Student: The target is NAD(P)H-dependent oxidoreductase subunit E, from the Terrabacteria group.

Target sequence: MALAKPTVEEIKTRAARYPSRQSAIIPALWAVQHEQGYVTKESMGEIAQILGLPPSLIEATASFYSMFLARPEGRHDVVICVNAPCMLRGADEMAAYLGQQLGVRDGETTTDGAITWHSTIECLGACGGAPMMQVDHHFEENLTPERIDSIIERLRTEPAPHGPKPEKAAAVARPRAKRTQN

Starting minibinder sequence: GNISKEEAKRIFKELLSQLSEEEREEYKKQFPEGEEYDEWDFQLFVYDFAESLKYYSPFEQLILFDDYKDMLNQ

Structure prediction before any mutation:
Amino acid sequence: MALAKPTVEEIKTRAARYPSRQSAIIPALWAVQHEQGYVTKESMGEIAQILGLPPSLIEATASFYSMFLARPEGRHDVVICVNAPCMLRGADEMAAYLGQQLGVRDGETTTDGAITWHSTIECLGACGGAPMMQVDHHFEENLTPERIDSIIERLRTEPAPHGPKPEKAAAVARPRAKRTQN
Amino acid sequence: GNISKEEAKRIFKELLSQLSEEEREEYKKQFPEGEEYDEWDFQLFVYDFAESLKYYSPFEQLILFDDYKDMLNQ
């Protein structure tokens, strides 16, 4: 998706403050991610044109810093548990069913932008209700194919459970600083 | 681990002290209020960039920090 005109002008304005155009790559990536929620090969190509730099340099910078998202993030996040206790209760069958119904692979986002899903072997804290998954910030326990279908249908029409896409940057600033002090 | 508020303050003042006369005049034009900064934002900035800051001049680090603050407030 092409960058909006205000974003193009923002990149130019911020870049003018730097002696080196290379040093403006990060502010440019922040502007793009703020507009679009993630960075794409297309948008990085536009940054390269604006800054007069090789696209590979933009791509290398974006991949180096974990703060830049390379993939669209769905409105809803679904994490299905496949750890050992969950597997004993058929979690692998439910994870396969979930992926089949969503039509995208583990870690991917549905084409309508509604749902990003992945499986995890980490304990989510609700394995007593296996098969289970976490939908956004809530646990869905005792999964069946029918419950998975119902949850998917609901999520395809529901708005995001949190604010605008920049919410991820704000969340990183405060909790992460406290977490790293220990 | 994360740096202390005192270490962050020392690093910030060190960046300012390393500016050339030309860079210092340009900094004053862009930041007429002087050396004002949010200590928490600067601690996080140093944490997020860590060793990669060495690839930026002191002047560019200060400009990048200003853009980083804008990003945090969006």

All structures and binding effects here are predicted rather than measured.

If the binder has E to F at position 60, does it lose grip on the target?

Tutor: Yes, its predicted grip loosens sharply, so the start remains the parent sequence. In helix 5, E60 rests against target Y18, P19 and S23 and hydrogen-bonds to S23 and the S20 backbone. The mutant has no reliable pose, plausibly because a phenyl ring cannot accept those bonds.

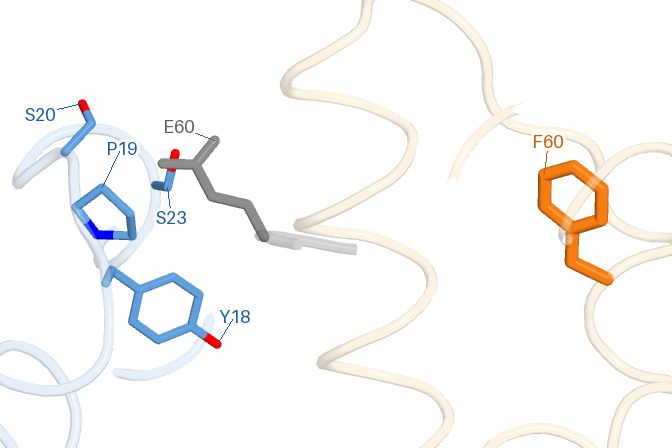
E to F at position 60, with the old side chain gray, the new one orange, and target Y18, P19, S20 and S23 blue. In every panel, a dashed line is a polar contact in that particular model; the text counts only contacts that most of the models share.

Student: With Q to R at position 74, does binding suffer?

Tutor: No, predicted binding improves, and R74 joins the parent sequence. The terminal glutamine lies against target H34. Arginine keeps that contact, hydrogen-bonds to H34 and forms a salt bridge with target E10, apparently outweighing repulsion from nearby target R14. The pose shifts, and binder Q30 gains a hydrogen bond to the target's R17 backbone.

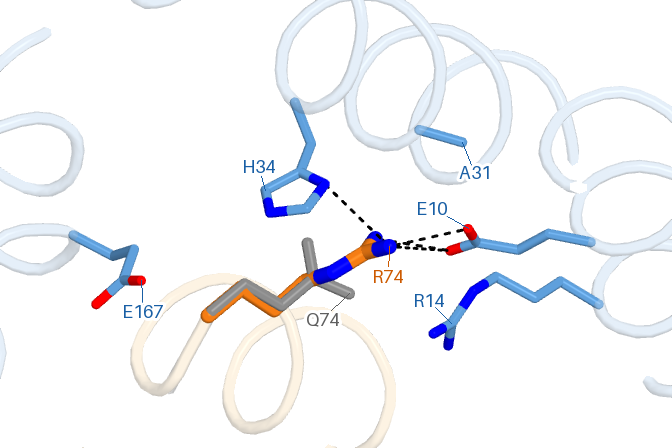
Q to R at position 74, with target E10, R14 and H34.

Student: Is L to F at position 64 an improvement?

Tutor: No, it is a predicted regression. In helix 5, L64 nestles against target I26, P27 and W30. Phenylalanine adds packing against target Y18, but binder F49 loses its packing against target I26, as does binder S52 against target Y65. The larger ring may disturb its neighbours' fit.

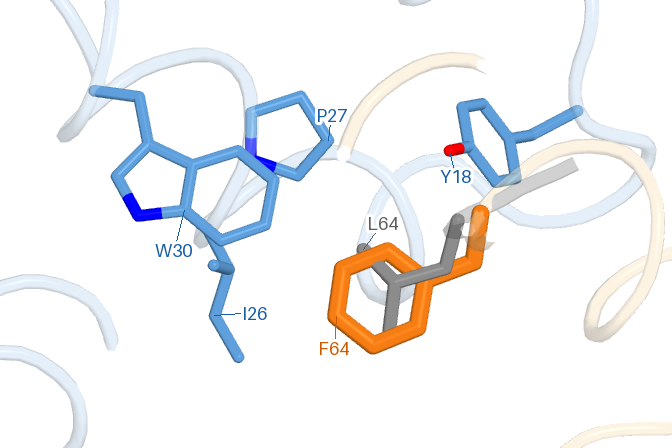
L to F at position 64, with target Y18, I26, P27 and W30.

Student: Is D to N at position 48 expected to keep, gain or lose binding?

Tutor: It is expected to lose binding. D48, in helix 3, only grazes target M67, whereas asparagine contacts target A173 and hydrogen-bonds to its backbone. Binder F31 gains contact with target R17, while binder Q30 loses its bond to that residue's backbone, possibly a poor trade.

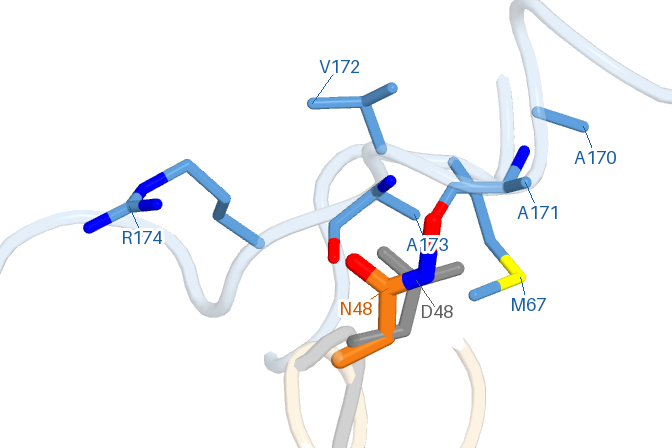
D to N at position 48, with target M67 and A173.

Student: Characterise the outcome of D to E at position 67.

Tutor: Modelled binding is severely impaired. D67, in helix 5, forms salt bridges with target R14 and R17 and a hydrogen bond with target Y18. Glutamate keeps the bridges, but the pose moves, and Y18 loses its hydrogen bonds to this residue and the binder's L64 backbone. The extra methylene seems too much for this site.

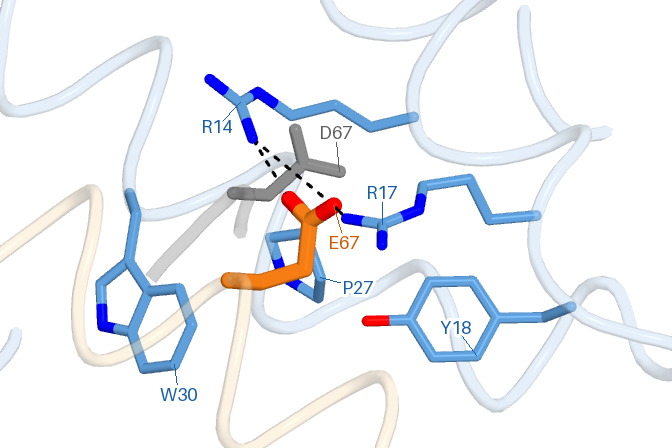
D to E at position 67, with target R14, R17 and Y18.

Student: Does N to D at position 73 loosen the grip?

Tutor: No, the computed grip stays about the same, and the parent sequence keeps N73. Although the pose shifts, neither residue at this helix 5 position touches the target consistently, which may explain the tolerance.

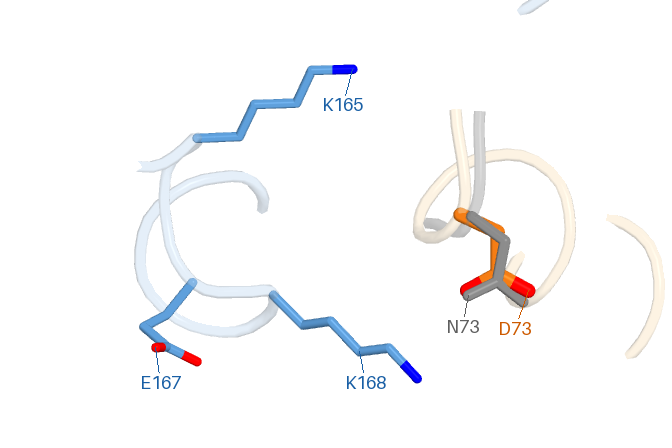
N to D at position 73, with target K165, E167 and K168.

Student: Does binding suffer with D to E at position 41?

Tutor: No, it is predicted to hold roughly steady, and D41 stays. Neither acid makes lasting target contact from this spot in helix 3. Binder Q30 loses its bond to the target's R17 backbone at no evident cost, so that loss alone probably cannot explain the position 48 result.

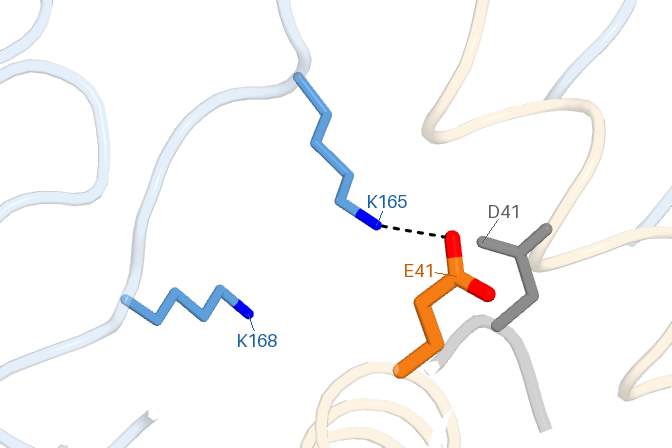
D to E at position 41, with target K165 and K168.

Student: Does D to N at position 67 improve binding?

Tutor: No, the prediction is a large regression, with no dependable pose. Asparagine matches aspartate's size but lacks the charge that pairs with target R14 and R17. Together with the glutamate mutant, this suggests that both charge and length matter.

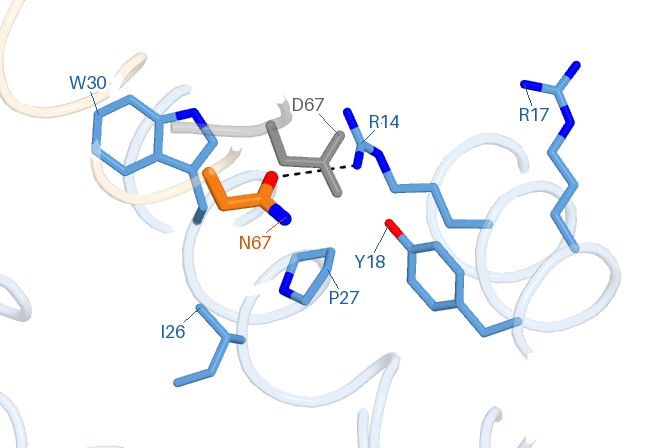
D to N at position 67, with target R14, R17 and Y18.

Student: Should L to Y at position 64 keep, gain or lose binding?

Tutor: A heavy loss is expected. In a shifted pose, tyrosine contacts target Y18, S23 and I26 and hydrogen-bonds to the S23 backbone, but gives up leucine's packing against target P27 and W30. Both aromatic substitutions fare worse, so this hydrophobic patch seems to suit the smaller leucine.

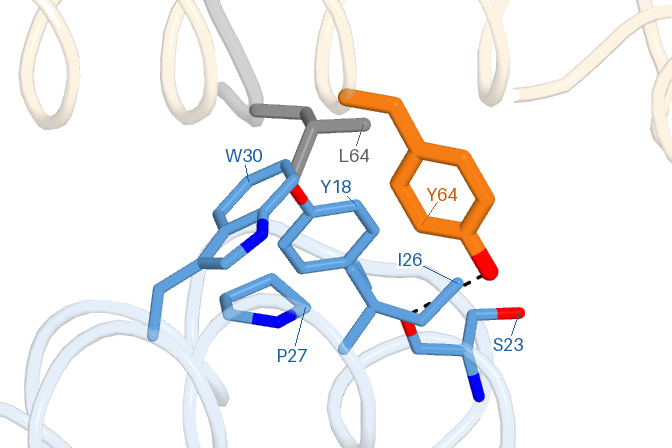
L to Y at position 64, with target S23, I26, P27 and W30.

Student: Describe the outcome of Y to F at position 68.

Tutor: Predicted binding is greatly impaired. Either ring lies against target W30 from helix 5. However, the binder moves, its F49 parts from target Y65, and its Q30 loses the bond to the target's R17 backbone. The contacts do not reveal why the hydroxyl matters.

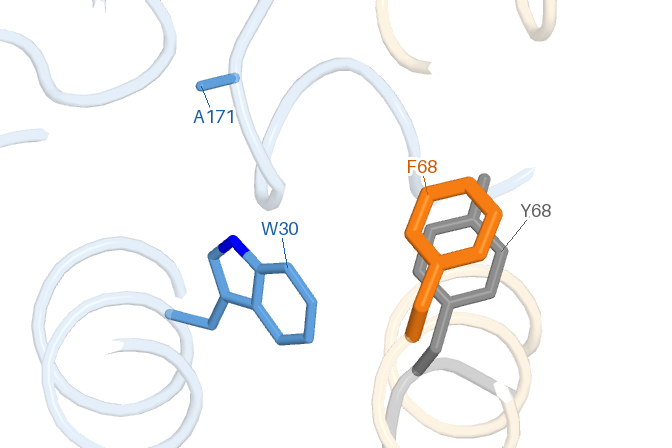
Y to F at position 68, with target W30 and A171.

Student: With R74 now in the parent sequence, does E to F at position 60 cost grip?

Tutor: Yes, the modelled grip again loosens drastically, and no trustworthy pose emerges. Here E60 touches target P19 and S23 and hydrogen-bonds to S23. Binder R74 apparently cannot compensate for losing this polar anchor.

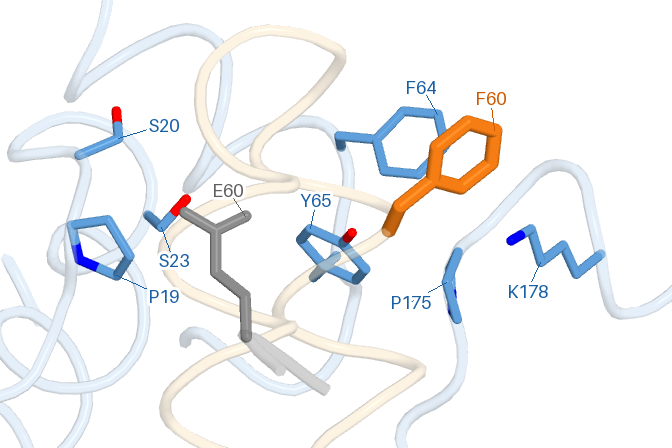
E to F at position 60, with target P19, S20 and S23.

Student: With F to M at position 59, does binding suffer?

Tutor: No, computed binding improves, and M59 enters the parent sequence. F59, in helix 5, leans on target P19, while methionine finds no stable partner. The pose shifts, and the binder's L64 backbone loses its hydrogen bond to target Y18. These contacts leave the gain unexplained.

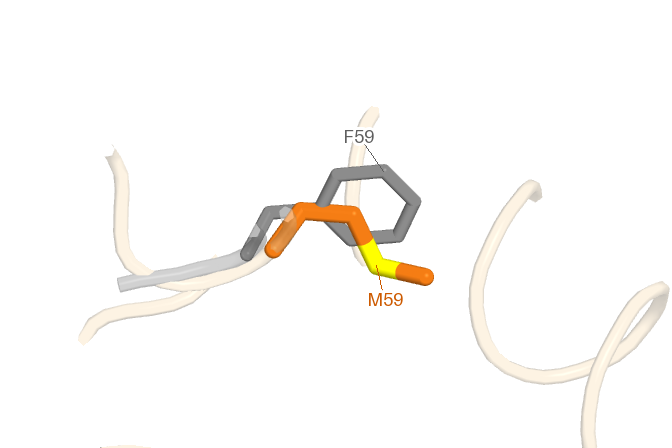
F to M at position 59, with no target residue near enough to draw.

Student: Is D to N at position 66 an improvement?

Tutor: No, it is a major predicted regression. D66, in helix 5, forms a salt bridge with target R17, whereas asparagine makes no persistent contact. The binder moves, and its Q30 also loses its hydrogen bonds to R17. The negative charge probably helps hold that arginine in place.

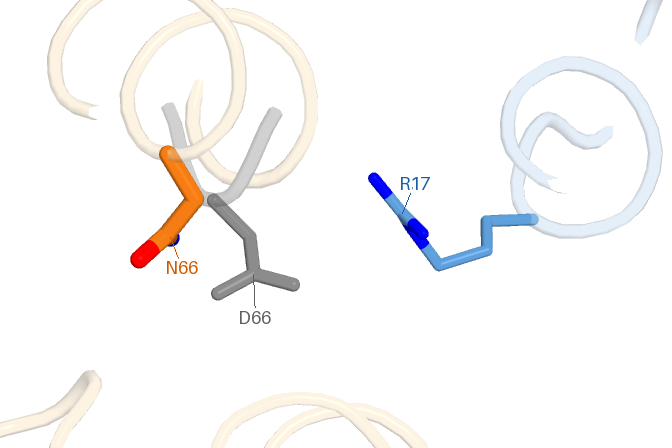
D to N at position 66, with target R17.

Student: Is D to W at position 41 likely to keep, gain or lose binding?

Tutor: It is expected to lose a great deal. Neither residue steadily touches the target, yet the pose changes, separating binder D67 from target W30 while restoring the binder's L64 backbone bond to target Y18. Since glutamate is tolerated, lost charge or added bulk may act indirectly.

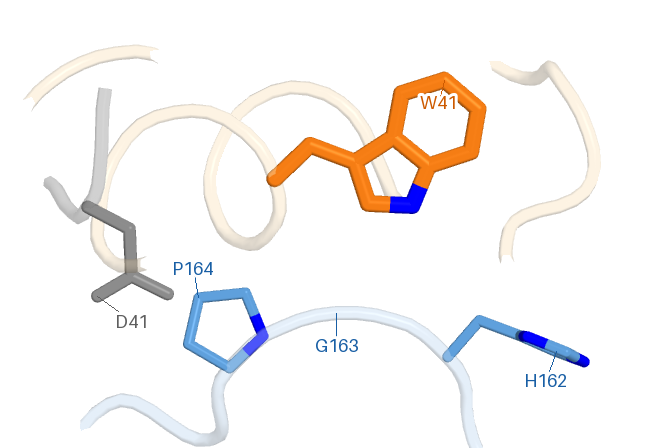
D to W at position 41, with target H162, G163 and P164.

Student: Characterise the outcome of L to F at position 44.

Tutor: Modelled binding is impaired. L44, in helix 3, sits against target V172. Phenylalanine instead meets target K168 and A171 in an altered pose, suggesting that the ring fits leucine's spot less well.

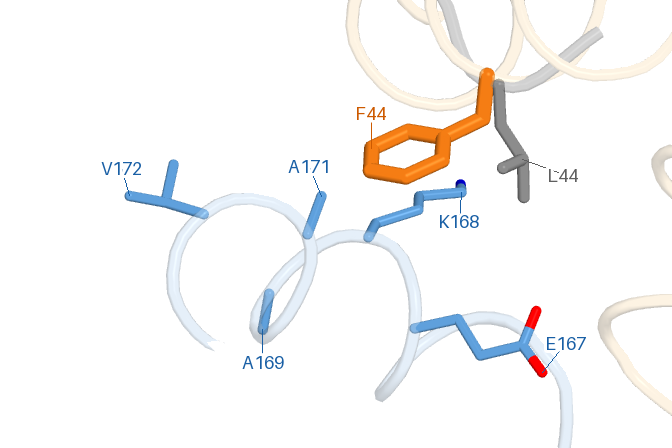
L to F at position 44, with target K168, A171 and V172.

Student: Does the mutant with F to M at position 31 lose grip?

Tutor: Yes, its predicted grip loosens. Either residue at this loop position merely brushes target R17. As the pose shifts, the binder's L64 backbone regains its bond to target Y18, and binder Q30 loses its bond to the R17 backbone. No clear cause emerges.

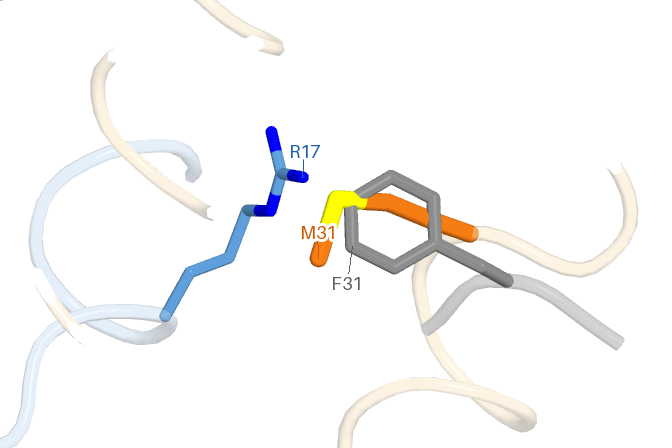
F to M at position 31, with target R17.

Student: Which design comes out best overall?

Tutor: The best predicted binder carries Q to R at position 74 and F to M at position 59, and its interface is modelled with confidence.

Final sequence: GNISKEEAKRIFKELLSQLSEEEREEYKKQFPEGEEYDEWDFQLFVYDFAESLKYYSPMEQLILFDDYKDMLNR

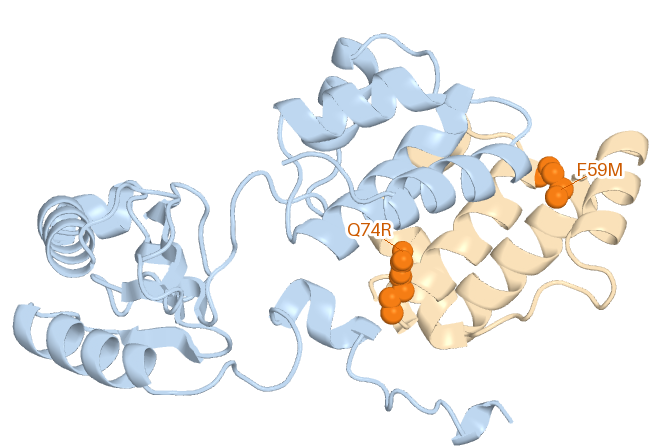
The final complex, with the target pale blue, the binder pale orange and the substituted side chains as orange spheres.

Student: What does this target want from a binder?

Tutor: The predictions favor acidic residues along helix 5: D67 facing target R14, R17 and Y18, D66 facing target R17, and E60 hydrogen-bonding to target S23. They also favor arginine at position 74, reaching target E10 and H34, and, for unclear reasons, methionine at position 59.

For packing, they favor leucine at position 64 against target I26, P27 and W30, tyrosine at 68 against W30, and leucine at 44 against target V172. Binder F49 and M71 add hydrophobic contact, and binder Q30, S52 and D70 add polar contact, though no mutant tests them.

They argue against neutralising the binder's D48, D66 or D67, lengthening its D67, removing its Y68 hydroxyl, replacing its F31 with methionine, or placing aromatic rings at its positions 41, 44, 60 or 64.